# A helical minibinder against ribosomal silencing factor RsfS

The target was ribosomal silencing factor RsfS: MTATDQALDALALAARAADSKGGDDLVALDVSGPLPFTDVFLLVSGNSERNVIAIADEIEDTLREAGVSTLRREGHSTGRWILLDFGDLVVHVFHPEDRLYYGLERLWLDCPAVPVAPLLAG

The starting design was a 66-residue minibinder: MPRRRRRRRLRREIERYFEKFEEAIEKVIEYMREKGGFDRRIARFIRYLIDRFADFLRRVEEEERR

Computed backbone of the complex, before any changes:
């Protein structure tokens, strides 16, 4: 099973929004195989707690303008690990210390990576 | 669609969902154990997984009433 076109369109918007706010170390994973309720994880690092919050806010604003609502949000006020659930796309925004400490992408090492660089080059 | 055929399709969908969810939640729980037991941020991620599972069960309940 592979991620839907709709999930990939949302991913492109989220990745560009994150990049515009200084997001770093962007990793996208096609998790539609192991997870029954979503298609894509996007992992992003900010450079500070405030930047993590700003990245998450920009992603939400960008997707809302495209008609994609945030269904649930966790950890926003901490600026350490924010989860944004958009349905077929889930975005994880980390403080750099937490990105390293948790290494969330290691839980999904057998999932295909979705190349992010082409999404930013356009 | 006949009720019998629709119910068999729904049951197979539920089985597939359970299999995927069970594997995912087990992996994340083991991950939390590896981080020393309880970790608040991993617990939030587990809560997210549980919330999505609860959403699925509500959809199944609605489908059963049809």
């Amino acid at each position: 099973m592979t991620a839907t076109d709709q999930a990939l369109d949302a991913l492109a918007l989220a990745a560009r929004a994150a990049d515009s706010k200084g997001g770093d170390d962007l990793v996208a994973l096609d998790v539609s195989g192991p997870l029954p309720f979503t298609d894509v994880f996007l992992l992003v690092s900010g450079n500070s707690e405030r930047n993590v919050i700003a990245i998450a806010d920009e992603i939400e604003d960008t997707l809302r303008e495209a008609g994609v609502s945030t269904l649930r949000r966790e950890g926003h006020s901490t600026g350490r690990w924010i989860l944004l659930d958009f349905g077929d796309l889930v975005v994880h925004v980390f403080h750099p210390e937490d990105r390293l400490y948790y290494g969330l992408e290691r839980l999904w090492l057998d999932c295909p990576a979705v190349p992010v660089a082409p999404l930013l080059a356009g | 669609m006949p009720r019998r055929r629709r119910r068999r399709r729904l049951r197979r969908e539920i089985e597939r969902y359970f299999e995927k969810f069970e594997e995912a939640i087990e992996k994340v729980i083991e991950y939390m154990r590896e981080k020393g037991g309880f970790d608040r941020r991993i617990a939030r991620f587990i809560r997210y997984l549980i919330d999505r599972f609860a959403d699925f069960l509500r959809r199944v309940e609605e489908e059963e009433r049809r």

The binder laid two helices against RsfS. Its first helix ran from the target's Pro34 and Pro36 past Trp108 and Leu107 to Tyr101 and Tyr102. Its second covered the target's β-sheet, with Phe45 on target Phe41, Trp81, Leu83 and His92, and Tyr48 and Arg52 beside target Phe37, Arg72 and Asp85.

All structures and outcomes here were computed, with each sequence change judged by its modelled interface and nothing measured. Every mutant was built on the template, the best design up to that point, and its mutations were kept only if it improved on it. All mutations were in the binder.

## The edges of the interface and the sheet between them

Lys35Gln/Arg52Lys had a neutral predicted effect. Gln35 still hydrogen-bonded to target Tyr101. Lys52 gave up arginine's hydrogen bond to the backbone of target Phe37 but kept the packing there and the salt bridge to target Asp85, suggesting that either cation could serve.

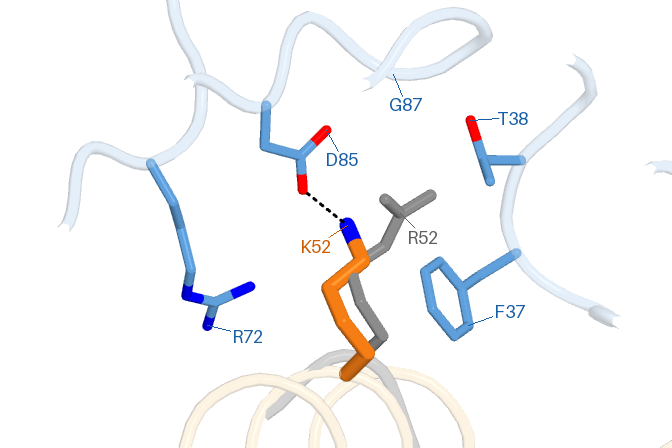
Arg52Lys near target Phe37, Arg72 and Asp85, with the old side chain gray, the new one orange and target residues blue. In every panel, a dashed line is a polar contact in that particular model; the discussion ignores those that don't recur across predictions.

For Ala24Val/Lys27Arg/Tyr31Phe/Leu49Lys, the predicted effect was strongly negative, and the binder could not be placed reliably. Leu49 had rested on target Phe37, so a charge in that oily spot was one plausible cause. Tyr31's hydrogen bond to the target backbone could not survive either.

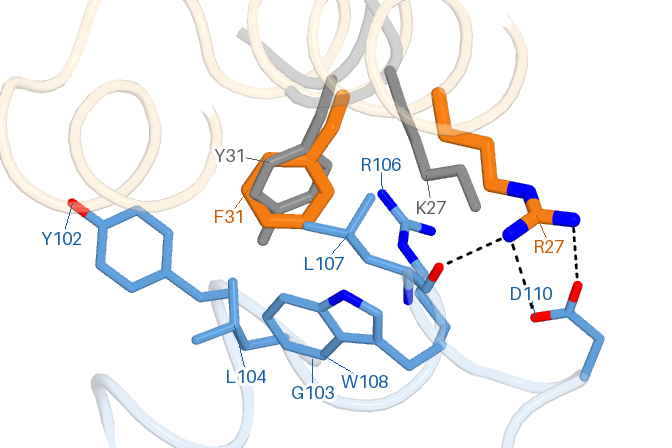
Tyr31Phe and Lys27Arg near target Tyr102, Leu107 and Trp108.

Asp39Ser/Phe45His also had a large negative predicted effect, with no trustworthy pose. Asp39 had hydrogen-bonded to target Tyr102, and Phe45 had covered the hydrophobic patch on the sheet, which a smaller, more polar ring would probably suit less well.

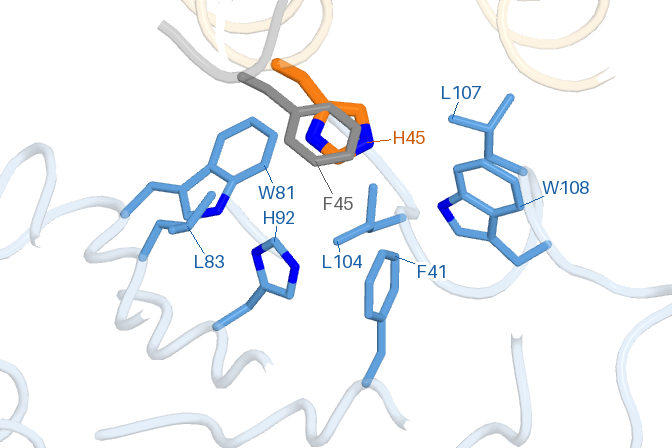
Phe45His near target Phe41, Trp81, Leu83 and His92.

The prediction for Ile42Glu/Phe45Val/Arg47Ser/Tyr48Met was sharply negative, and the binding mode was left uncertain. The mutant removed both rings from the target's sheet and put a charge where Ile42 had touched target Tyr102, so no single mutation could be blamed.

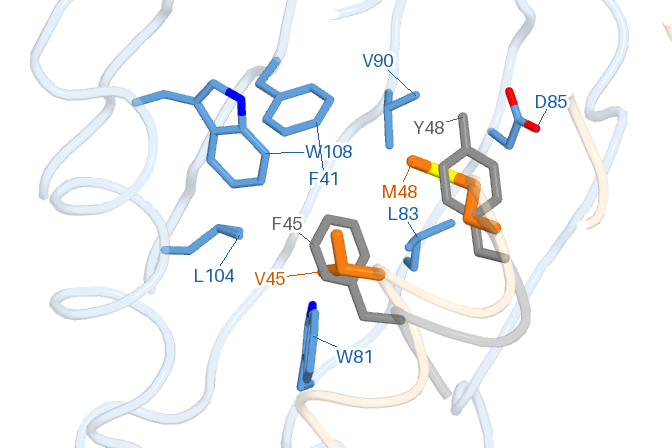
Phe45Val and Tyr48Met near target Phe41, Trp81, Leu83 and Asp85.

Lys27Val/Tyr48Val had a strongly negative predicted effect. Val27 still lay against target Leu107 and Trp108, though without lysine's hydrogen bond. Where Tyr48 had spanned target Phe37, Arg72, Leu83 and Asp85, valine reached only Leu83, and that lost coverage was the likelier cause.

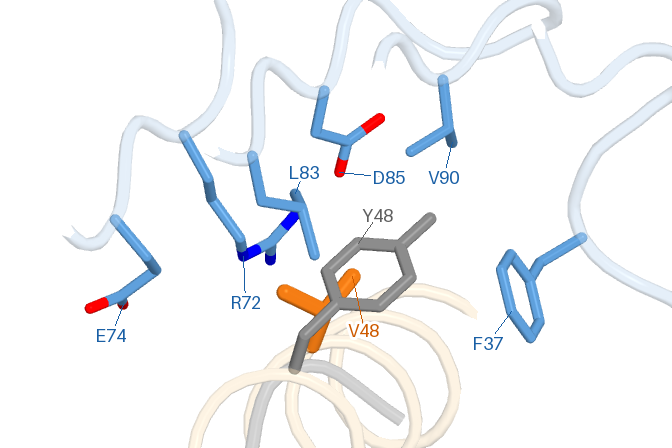
Tyr48Val near target Phe37, Arg72, Leu83 and Asp85.

## The proline loop

With Phe56Trp/Glu64Ile, the predicted effect was positive, and this mutant became the template. Phe56 had made no lasting contact, whereas the larger tryptophan reached target Pro36; proline rings make good partners for aromatic faces. Binder Tyr17 also settled along target Pro34 and Leu35 and hydrogen-bonded to the backbone of Ser32. Ile64 made no steady contact, so Trp56 was the more obvious contributor, though it was not tested alone.

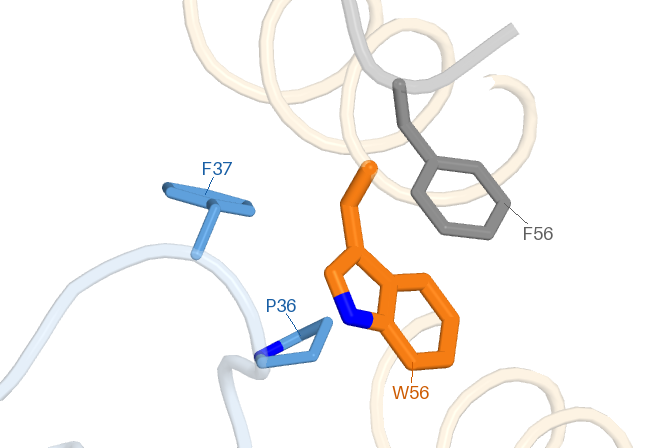
Phe56Trp near target Pro36 and Phe37.

## The target's helical flank and the sheet's polar rim

Tyr31Leu/Arg44Met made no real difference to the prediction. In the new template, Tyr31 hydrogen-bonded to the backbone of target Tyr101 and touched Tyr102, Gly103, Arg106 and Leu107; leucine kept only Leu107. Met44 replaced arginine's hydrogen bond to the backbone of target Trp81 with packing against that residue.

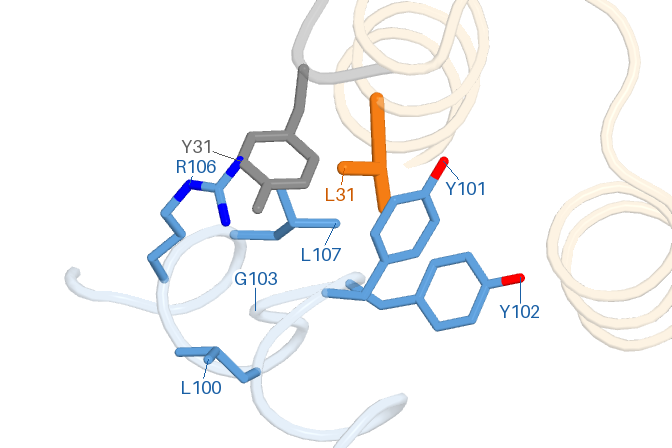
Tyr31Leu near target Tyr101, Tyr102, Arg106 and Leu107.

Lys27Arg/Tyr31Ala was likewise neutral in its predicted effect. Arg27 kept the template's salt bridge to target Asp110 and added a hydrogen bond to the backbone of Leu107, while Ala31 only grazed Leu107. Despite its broad footprint, Tyr31 appeared dispensable.

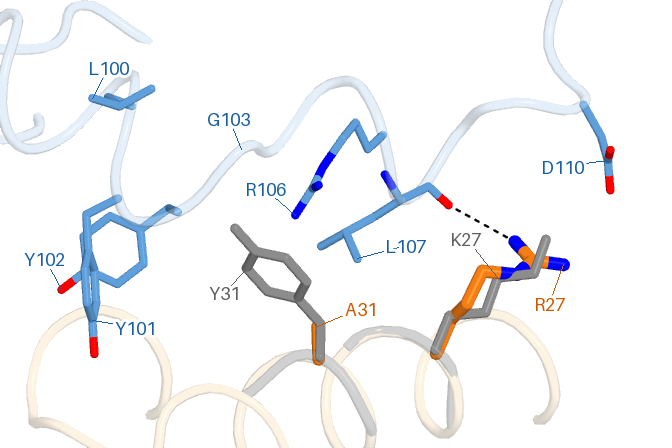
Tyr31Ala and Lys27Arg near target Tyr102, Leu107 and Asp110.

A large negative effect was predicted for Tyr31Glu/Met32Trp/Arg41Glu/Tyr48Asn. Glu31 paired with target Arg106, and Trp32 kept methionine's contact with target Tyr102 but not Tyr101. Glu41 lost arginine's salt bridge to target Asp98, and Asn48 traded the ring's packing for a hydrogen bond to target Arg72. Binder Phe45 also slipped off target Phe41 and Leu83, so the new polar contacts seemed a poor exchange for sheet coverage.

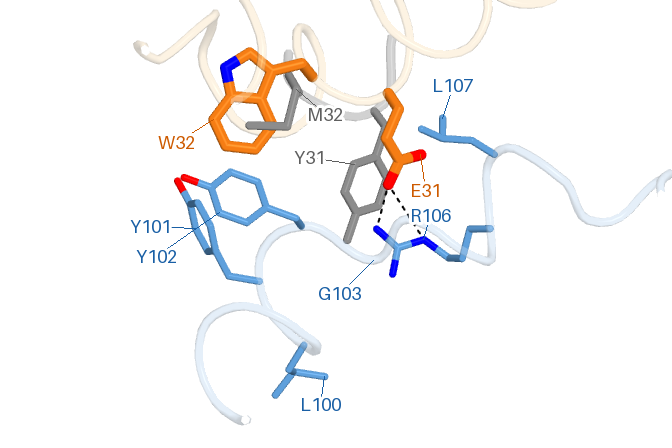
Tyr31Glu and Met32Trp near target Tyr101, Tyr102 and Arg106.

Arg44Glu/Trp56Tyr had a negative predicted effect. Tyr56 still touched target Pro36, but Glu44 lost arginine's hydrogen bond to target Trp81 and set a negative charge beside target Glu74. Binder Arg41 also let go of target Asp98. Since uncharged methionine had been tolerated at position 44, repulsion was a plausible explanation.

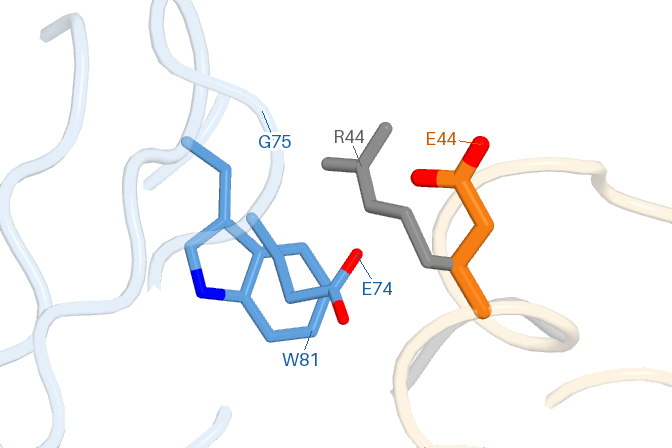
Arg44Glu near target Glu74, Gly75 and Trp81.

## Across the sheet and along the first helix

For Tyr17Lys/Phe45His/Tyr48Gln/Asp51Asn, the predicted effect was heavily negative. Lys17 shifted toward target Pro36 and Phe37, Gln48 lost tyrosine's hydrogen bond to target Asp85, and Asn51 leaned on target Arg72. His45 kept target Phe41 and hydrogen-bonded to Trp108, but abandoned Trp81, Leu83, His92 and Leu104. That hydrogen bond probably could not replace so much nonpolar packing.

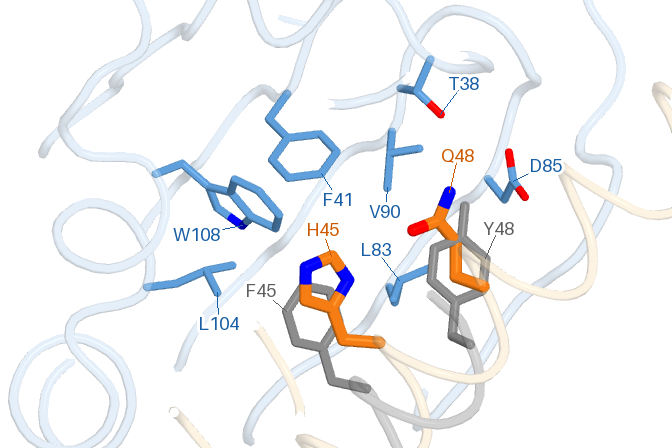
Phe45His and Tyr48Gln near target Phe41, Leu83, Asp85 and Trp108.

Lys20Arg/Phe21Tyr/Lys35Tyr/Leu49Ile came out negative in the prediction. Tyr35 gained hydrogen bonds to target Tyr101, Tyr102 and Arg106. However, Arg20 left target Pro34, Tyr21 moved from target Leu35 to the flanking prolines, and Ile49 nearly lost target Phe37. Binder Tyr17 also lost much of its hold on that loop, so losses at one end may have outweighed gains at the other.

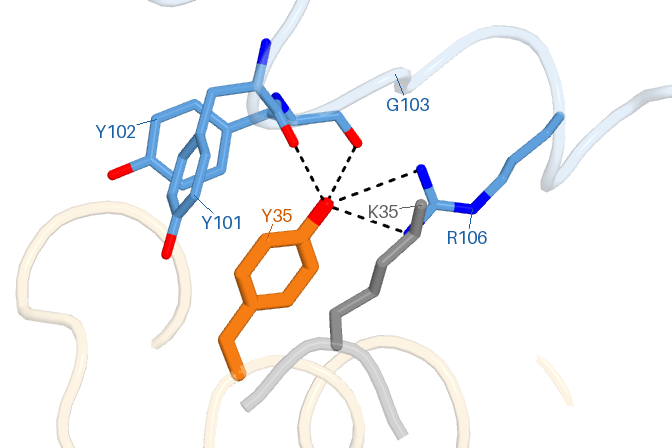
Lys35Tyr near target Tyr101, Tyr102 and Arg106, with the old binder laid onto the new pose.

Val28Ala/Tyr31His/Phe45Gln/Arg52Ile had a severely negative predicted effect and gave no dependable complex. Val28 had touched target Leu107, but the likelier costs were replacing Phe45 with a polar side chain and removing the charge that paired with target Asp85.

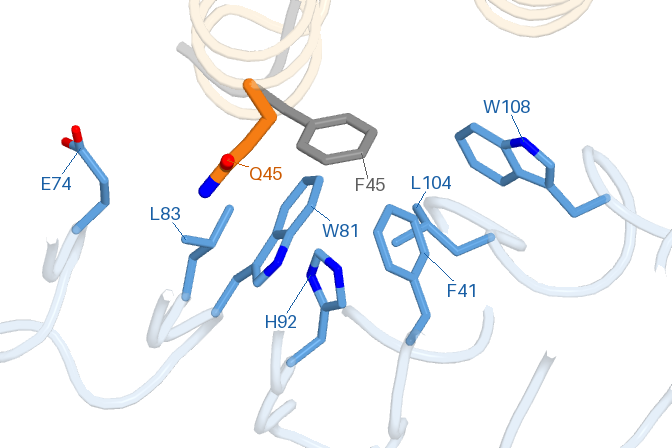
Phe45Gln near target Phe41, Trp81 and Leu83, with the mutant laid onto the earlier design's pose.

Tyr17Ser/Lys35Leu left the prediction essentially unchanged. Of tyrosine's contacts along the target loop, Ser17 kept only Pro36. Leu35 extended lysine's packing from target Tyr101 to Tyr102, and binder Phe21 and Trp56 picked up target Phe37. Gains and losses may have cancelled.

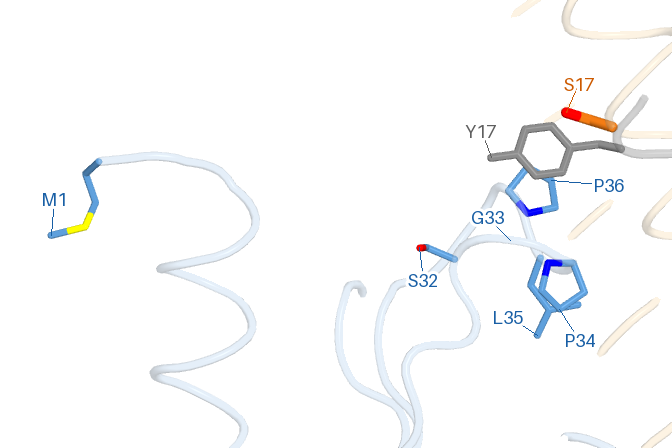
Tyr17Ser near target Ser32, Pro34, Leu35 and Pro36.

## The second helix and its charged neighbours

The predicted effect of Tyr31Arg/Arg41His/Arg44Met/Tyr48Trp was negative. Trp48 covered more than tyrosine had, adding target Phe37, Phe41 and Val90, and Met44 again lay against target Glu74 and Trp81. Arg31, though, sat near the like-charged target Arg106, and His41 lost the salt bridge to target Asp98. Those changes could have masked any benefit of the larger ring.

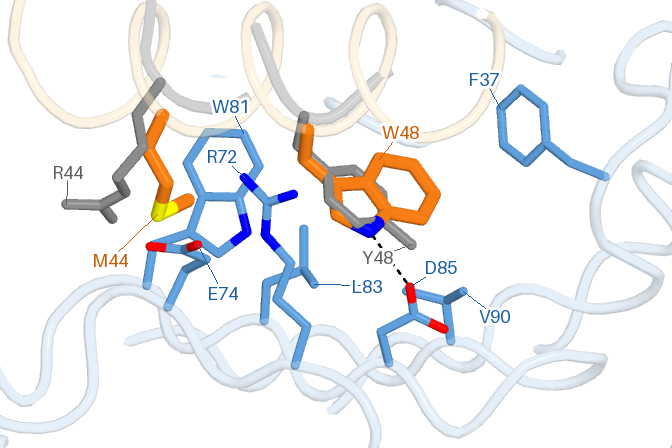
Tyr48Trp and Arg44Met near target Phe37, Glu74, Trp81 and Leu83.

Lys20Trp/Arg41Gly produced a large negative predicted effect. Trp20 kept target Pro34 and reached on to Leu35 and Trp108, while binder Tyr17 and Phe21 lost loop contacts. Gly41 gave up the salt bridge to target Asp98 and nearly all of arginine's packing on Arg80, Trp81 and Tyr102. That loss was a likely cause, and glycine also tends to weaken helices.

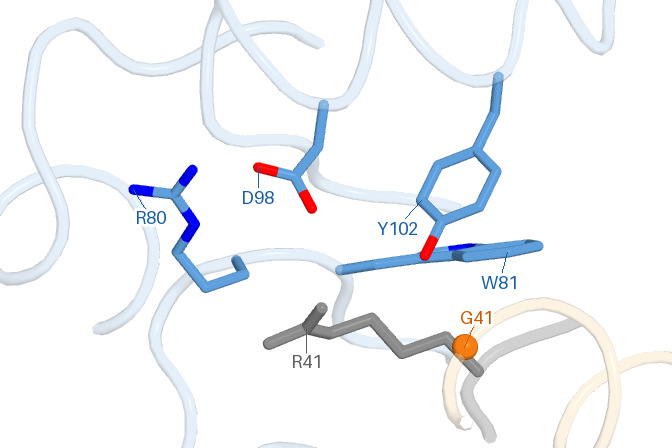
Arg41Gly near target Arg80, Trp81, Asp98 and Tyr102.

With Lys20Glu/Tyr31Phe/Arg44Ile/Arg52Glu, the predicted effect was strongly negative, and no reliable pose emerged. Arg44's hydrogen bond to target Trp81 could no longer form, and Glu52 would have faced target Asp85 with a like charge, a plausible but unisolated cause.

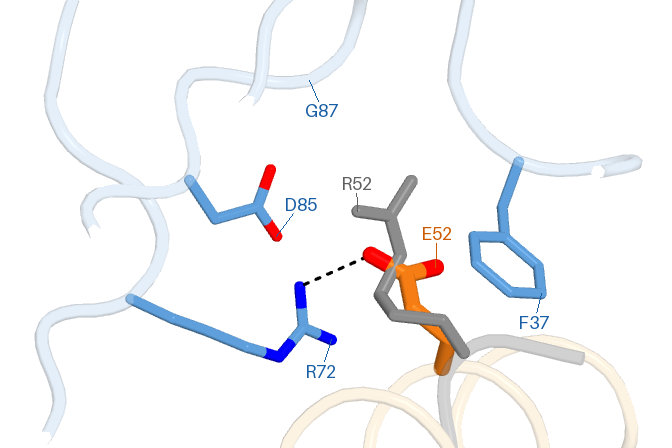
Arg52Glu near target Phe37, Arg72 and Asp85.

Ala24Val/Lys35Leu/Tyr48Phe/Asp55Glu had a positive predicted effect and became the template. Val24 rested on target Leu35 and Trp108, where alanine had only brushed Trp108, and binder Leu35 again lay across target Tyr101 and Tyr102. Phe48 lost the hydrogen bond to target Asp85 but kept its packing and added Val90, suggesting the ring mattered more than the hydroxyl. The longer Glu55 formed a salt bridge with target Arg72, which Asp55 had scarcely reached in the preceding template. The credit belonged to the combination.

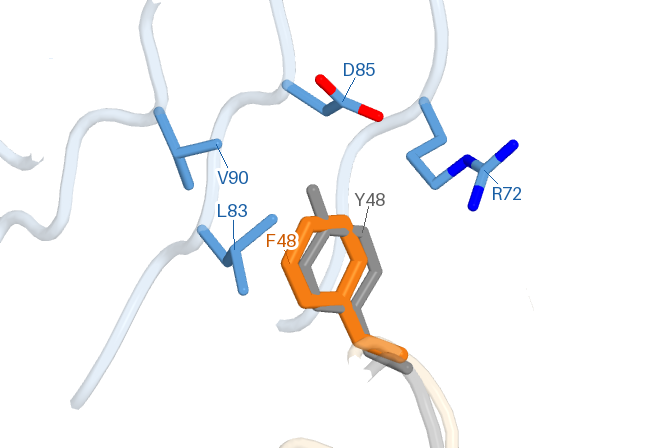
Tyr48Phe near target Arg72, Leu83, Asp85 and Val90.

## What RsfS wants from a binder

The best design carried Ala24Val/Lys35Leu/Tyr48Phe/Asp55Glu/Phe56Trp/Glu64Ile, and its confidently predicted interface was far better than the starting one.

Its sequence was: MPRRRRRRRLRREIERYFEKFEEVIEKVIEYMRELGGFDRRIARFIRFLIDRFAEWLRRVEEEIRR

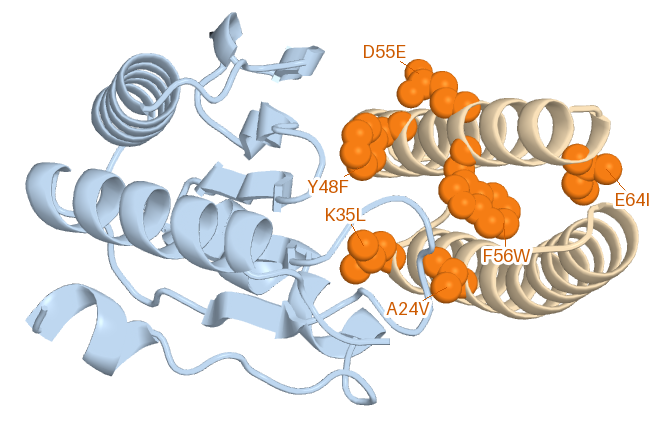
The final complex, with the target pale blue, the binder pale orange and side chains that differ from the start as orange spheres.

The predictions favored an aromatic core on the target's sheet: phenylalanine at binder position 45, over target Phe41, Trp81 and Leu83, and phenylalanine or tyrosine at 48. Around it, they favored nonpolar side chains, with Val24 against target Trp108, Leu35 on Tyr101 and Tyr102, Leu49 on Phe37 and Trp56 on Pro36.

At the rim, they favored binder Arg41 lying across target Trp81 and Tyr102, arginine or lysine at 52 facing target Asp85, and Glu55 reaching target Arg72. Binder positions 17 and 31 could take small side chains in some combinations.

Because mutations always came in groups, these preferences remain inferences. The predictions argued against smaller or more polar side chains at binder positions 45 and 48, against replacing Arg41, and against acids at 44 or 52, where the target already carries negative charge.